# Fitting an antibody Fv to Binder of sperm protein homolog 1

This site on Binder of sperm protein homolog 1 mixes aromatic and aliphatic side chains with charged ones, across loops, strands and a little helix. An antibody has to cover the greasy surfaces without stranding the charges and backbone groups between them.

Target: MAQPLDFLLVSICLFHSLFSFQVEDYYAPTIESLIRNPETEDGACVFPFLYRSEIFYDCVNFNLKHKWCSLNKTYQGYWKYCALSDYAPCAFPFWYRHMIYWDCTEDGEVFGKKWCSLTPNYNKDQVWKYCIE

Starting Fv: VH: DVQLQESGPSLVKPSQTLSLTCSVTGDSITSDYWSWIRKFPGNRLEYMGYVSYDGDTAYNPSLKSRISITRDTSKNQYYLDLNSVTTEDTATYYCANGGFEYWGQGTLVTVSA VL: DIVLTQSPATLSVTPGNSVSLSCRASQSIKEALHWYQQKSHESPRLLIKYATELLSGIPSRFSGSGSGTDFTLSINSVETEDFGMYFCQQVSPFSVTFGGGTKLEIK

All structures and binding effects here come from in silico prediction, not measurement. Numbering runs sequentially along each chain and follows no antibody scheme. Binder residues carry VH or VL, and unprefixed residues belong to the target. Each candidate is built from, and compared with, the best design so far, called the parent.

## CDR-L3 and CDR-H2

VH Y53Q + VL P93A is far inferior by the score, and the starting Fv remains the parent. There, VH Y53 in CDR-H2 hydrogen-bonds to D107, while VL P93 in CDR-L3 lies against Y96, W115, Y122 and W128, its backbone bonding to Y96. The candidate has no reliable pose, and the two swaps cannot be judged separately.

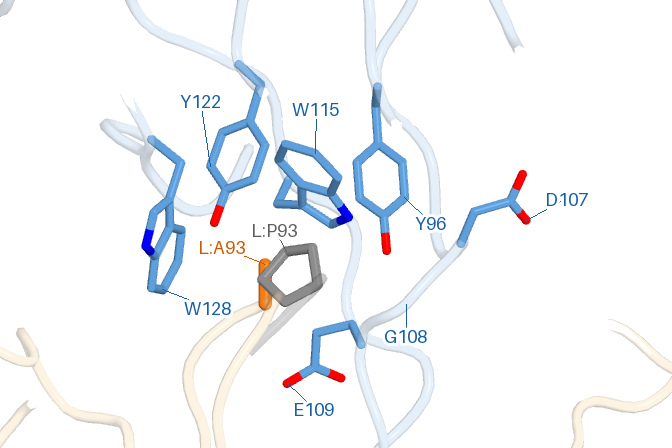
VL P93A near Y96, W115, Y122 and W128, with the old side chain gray, the new one orange and target residues blue. Each close-up shows one of several predicted models, with close polar atoms joined by dashes; the text follows the consensus of the predictions, so the two can differ.

With VL P93E alone, the modelled interface deteriorates sharply, so the swap is dropped. No dependable pose emerges. Proline stiffens a loop and offers a nonpolar ring to aromatic neighbours, and a flexible, charged glutamate probably serves neither purpose.

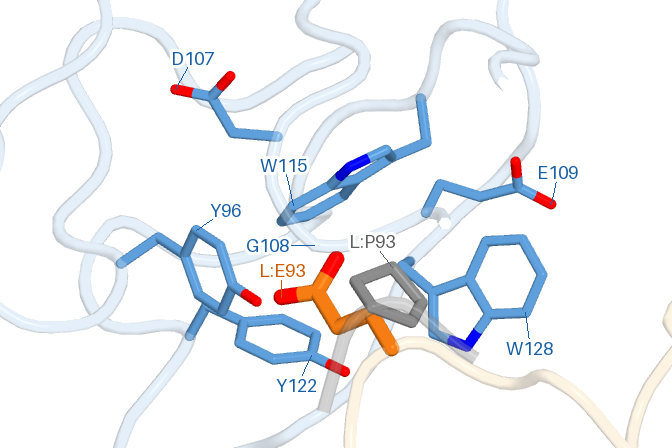
VL P93E overlaid on the parent's pose, beside Y96, W115, Y122 and W128.

VH A58L is expected to be a stronger binder and becomes the parent. Both alanine and leucine only graze R97 from this CDR-H2 position, so direct contact does not explain the gain. Elsewhere, VH Y50 gains a hydrogen bond to R97, VL K30 meets Y130 and VL F94 meets N123, which may reflect a small change in seating.

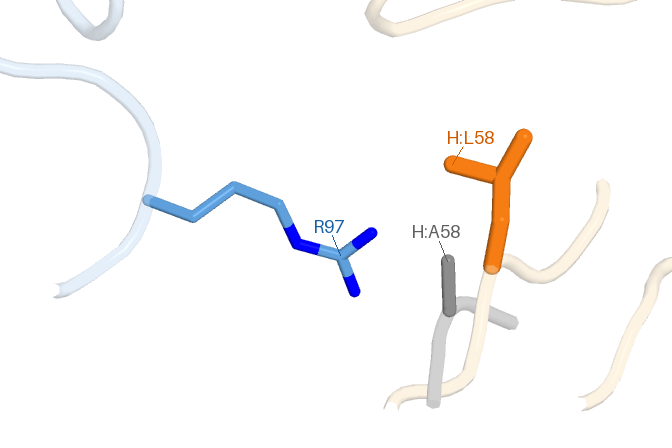
VH A58L next to R97.

## Around V110, F111 and W128

VH Y33D + VH T57N + VL V91Y scores far below the parent and is set aside. In the parent, VH Y33 in CDR-H1 bonds to the G108 backbone and covers V110, the VH T57 backbone bonds to R97, and VL V91 in CDR-L3 touches V110 and F111. The candidate cannot be placed with confidence. An aspartate near the acidic D107 and E109 is a plausible liability, but no swap is isolated.

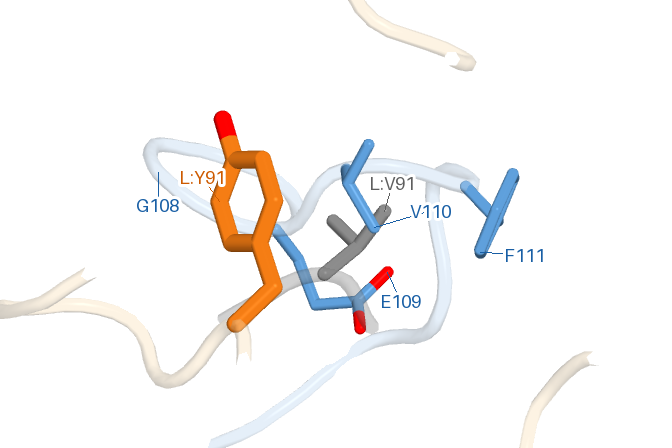
VL V91Y beside G108, E109, V110 and F111.

The modelled interface improves with VL K30Q + VL V91A, and both swaps are carried forward. In CDR-L1, VL K30 bonds to the W128 backbone and rests on W128 and Y130. Glutamine bonds to the backbone of both and lies against K129, where a neutral amide may be more welcome than another positive charge. VL A91 keeps F111 but gives up V110. Either swap could account for the gain.

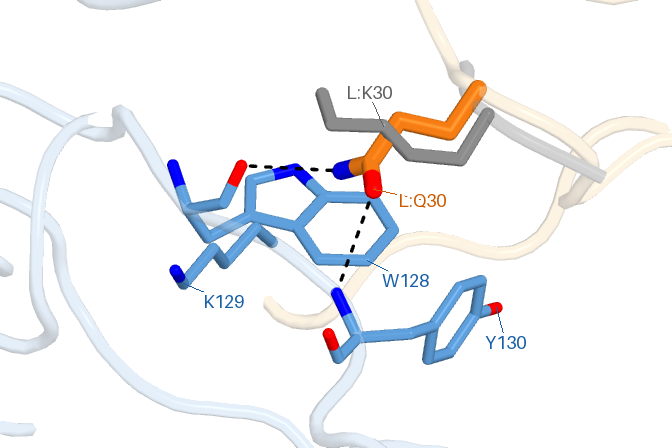
VL K30Q alongside W128, K129 and Y130.

VH G99P leaves the score essentially unchanged and is not adopted. This CDR-H3 glycine makes a backbone-to-backbone hydrogen bond with V110. Proline, which has no amide hydrogen, loses that bond and leans on F111 instead, perhaps an even trade.

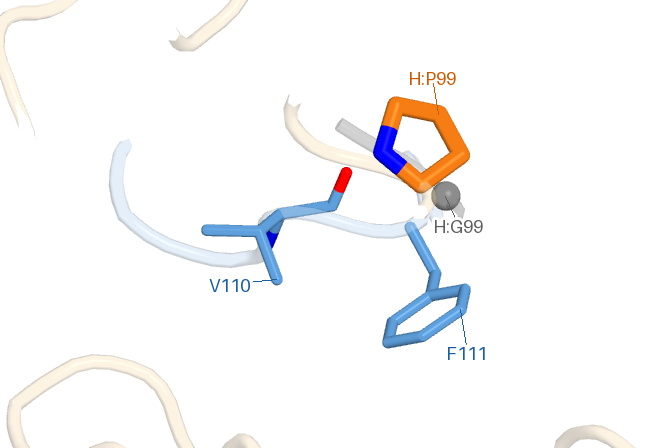
VH G99P next to V110 and F111.

VH F100Y + VL A32I + VL A91G is expected to be a much weaker binder, so the parent stands. Before the swaps, VH F100 in CDR-H3 covers V110 and F111, VL A32 in CDR-L1 sits against W128 and Y130, and VL A91 touches F111. Afterwards there is no trustworthy pose. Isoleucine may crowd the aromatics, or glycine may loosen CDR-L3, but the cause is unresolved.

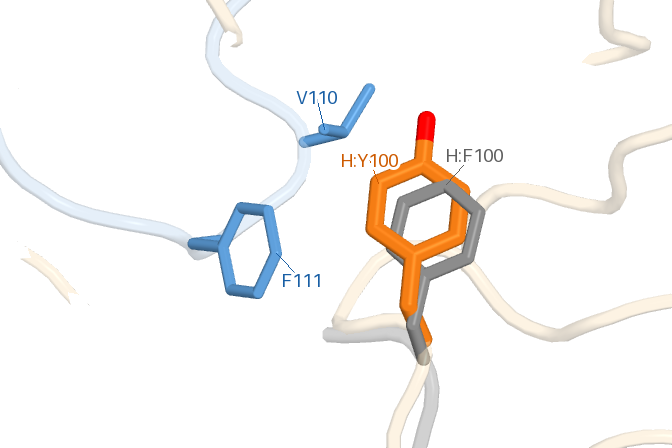
VH F100Y overlaid on the parent's pose, near V110 and F111.

## The loop from E106 to K113

For VH Y33F the score is about level, and tyrosine stays. Removing the hydroxyl costs the hydrogen bonds to the E106 and G108 backbone, while the ring still covers G108, E109 and V110. The packing therefore seems to matter more than those bonds.

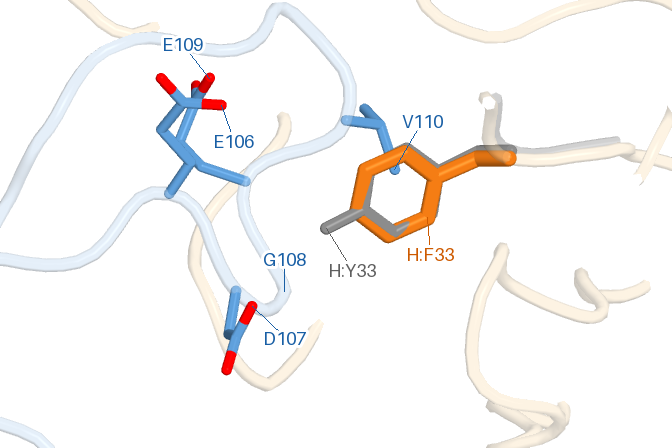
VH Y33F against the target stretch from E106 to V110.

Under VL H34Y + VL Y50K, the modelled interface deteriorates badly, and neither swap is kept. VL H34 in CDR-L1 contacts F111. VL Y50 in CDR-L2 spreads over E109, F111, K113 and Y130, bonding to E109 and to the backbone of F111 and K113. The candidate yields no convincing pose. Lysine removes a broad ring and may bring like charge near K113, while the larger residue at VL 34 could crowd F111.

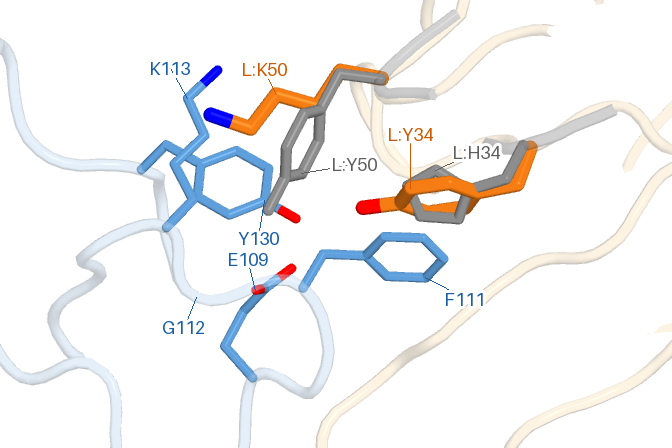
VL Y50K and VL H34Y overlaid on the parent's pose, with E109, F111, K113 and Y130.

VL Y50F is predicted to bind about as well as the parent, which is retained. Phenylalanine gives up the hydrogen bonds and the E109 contact but stays on F111, K113 and Y130. As at VH 33, the ring appears to do most of the work.

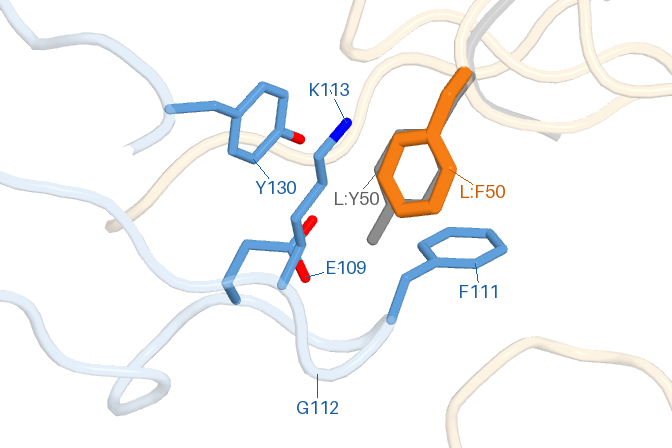
VL Y50F among E109, F111, G112, K113 and Y130.

VH G99Y is markedly inferior by the score and is discarded. The glycine's backbone bond to V110 gives way to a model with no reliable pose. Since proline is tolerated without that bond, the likelier problem is too little room for a large ring.

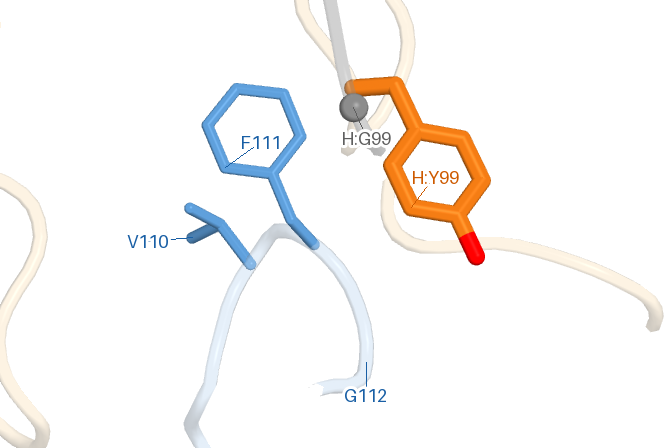
VH G99Y near V110, F111 and G112.

## CDR-L3, CDR-L1 and neighbouring heavy-chain loops

VH F100Y + VL S92K + VL F94R is superior by the score and takes over as parent. VH Y100 covers V110 and F111 just as phenylalanine does. In CDR-L3, VL K92 keeps the serine's contact with W128 and adds hydrogen bonds to the Q126 side chain and backbone. VL R94 trades the phenylalanine's contacts with Y122 and Q126 for Y96, R97 and a backbone bond with G108, despite the like charge of R97. The new polar contacts may help, though the credit cannot be divided. VH F100Y is evidently tolerable in this setting.

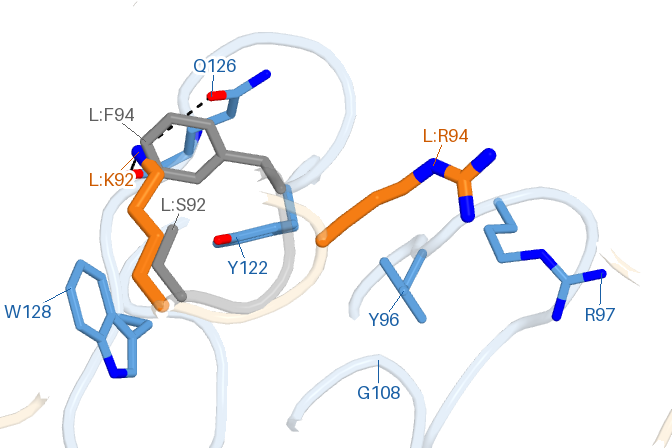
VL F94R and VL S92K with Y96, R97, G108, Y122, Q126 and W128.

Predicted binding strengthens with VL S28Y + VL A91Y, making this the next parent. In CDR-L1, VL S28 only brushes W128, whereas tyrosine reaches a new patch formed by F56, V60 and F62. It bonds to the N61 backbone, and its own backbone bonds to E54. VL Y91 adds V110 to the alanine's F111 contact, and framework VL S67 also bonds to the N61 backbone. More covered nonpolar surface is a likely explanation, though neither swap is tested alone. Tyrosine can fit at VL 91, so the earlier triple swap containing it is no evidence of a general size limit.

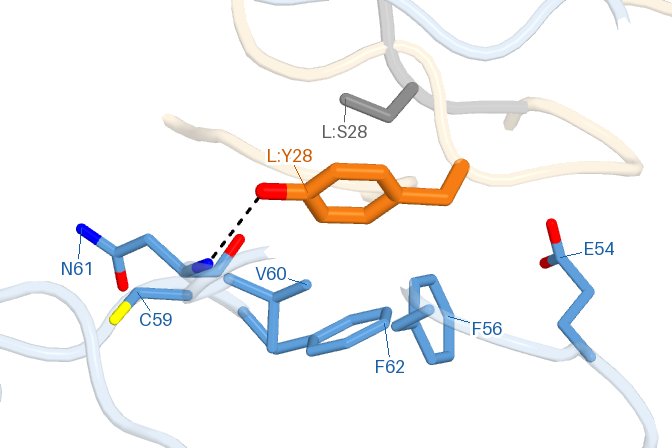
VL S28Y beside E54, F56, V60, N61 and F62.

VH D56S + VL I29V is expected to bind far more weakly and is not kept. VH D56 in CDR-H2 skims R97 and H98, and serine skims only R97. VL I29 in CDR-L1 hardly reaches W128, and valine makes no lasting contact. Backbone hydrogen bonds to the target are also lost, from VL K49 to F111 and from VL K92 to Q126. The slight changes at the swapped positions explain little, although lost attraction to R97 or altered support for CDR-L1 could contribute.

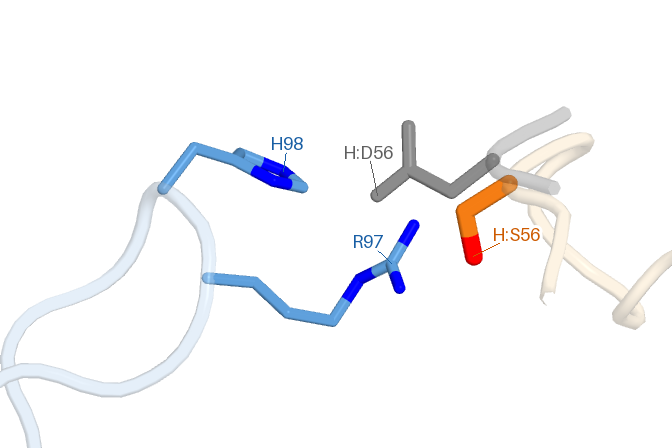
VH D56S near R97 and H98.

VH Y100E + VL A32P brings a steep deterioration in the modelled interface, and the parent is kept. VH Y100 rests on F111, but glutamate finds no steady partner. VL P32 presses on W128 and Y130, which alanine only grazes in this parent, while VL K49 and VL Y50 lose their bonds to the F111 backbone. Replacing a ring with a charge beside F111 is a plausible cause, as is proline distorting CDR-L1.

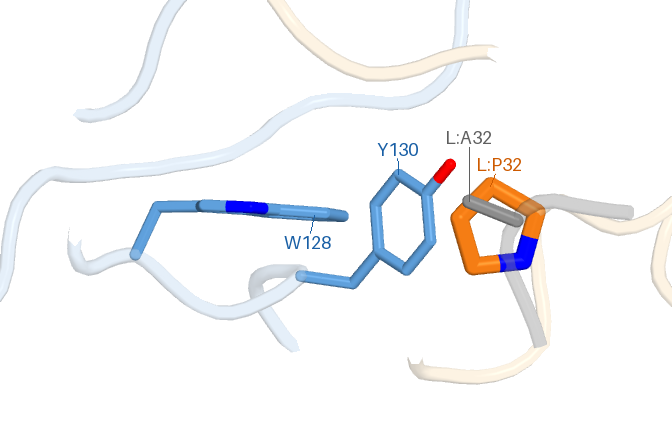
VL A32P beside W128 and Y130.

## What the target wants

The best design overall carries VH A58L + VH F100Y + VL S28Y + VL K30Q + VL V91Y + VL S92K + VL F94R. It is far superior to the start by the score, and its interface is predicted with confidence.

Final Fv: VH: DVQLQESGPSLVKPSQTLSLTCSVTGDSITSDYWSWIRKFPGNRLEYMGYVSYDGDTLYNPSLKSRISITRDTSKNQYYLDLNSVTTEDTATYYCANGGYEYWGQGTLVTVSA VL: DIVLTQSPATLSVTPGNSVSLSCRASQYIQEALHWYQQKSHESPRLLIKYATELLSGIPSRFSGSGSGTDFTLSINSVETEDFGMYFCQQYKPRSVTFGGGTKLEIK

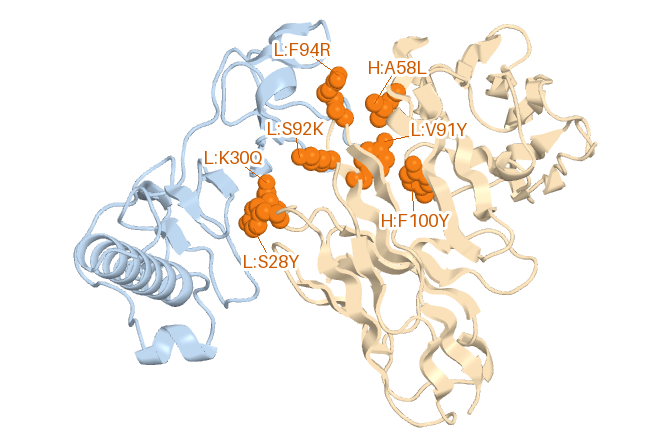
The whole final complex, with the target pale blue, the binder pale orange and side chains that differ from the start as orange spheres.

The predictions favor an aromatic enclosure around V110 and F111, supplied by VH 33, VH 100 and VL 50. The hydroxyls at VH 33 and VL 50 each look dispensable. VL 91 accepts valine, alanine or tyrosine, depending on context. They also favor proline at VL 93 against Y96, W115 and Y122, and a design in which VL Y28 extends onto F56, V60 and F62.

Around that core, the favored design uses polar side chains: VL Q30 for the W128 backbone, VL K92 for the Q126 backbone, and VL E31 and VL E53 for salt bridges with K113. It also has VL R94 lying on Y96 and Y122, and VH L58, whose benefit seems indirect.

The clearest things to avoid are glutamate at VL 93 and a large ring at VH 99. Charges at VH 33, VH 100 or VL 50, larger residues at VL 32 or VL 34, and trimming VH D56 or VL I29 are also suspect, but that evidence comes only from combined swaps.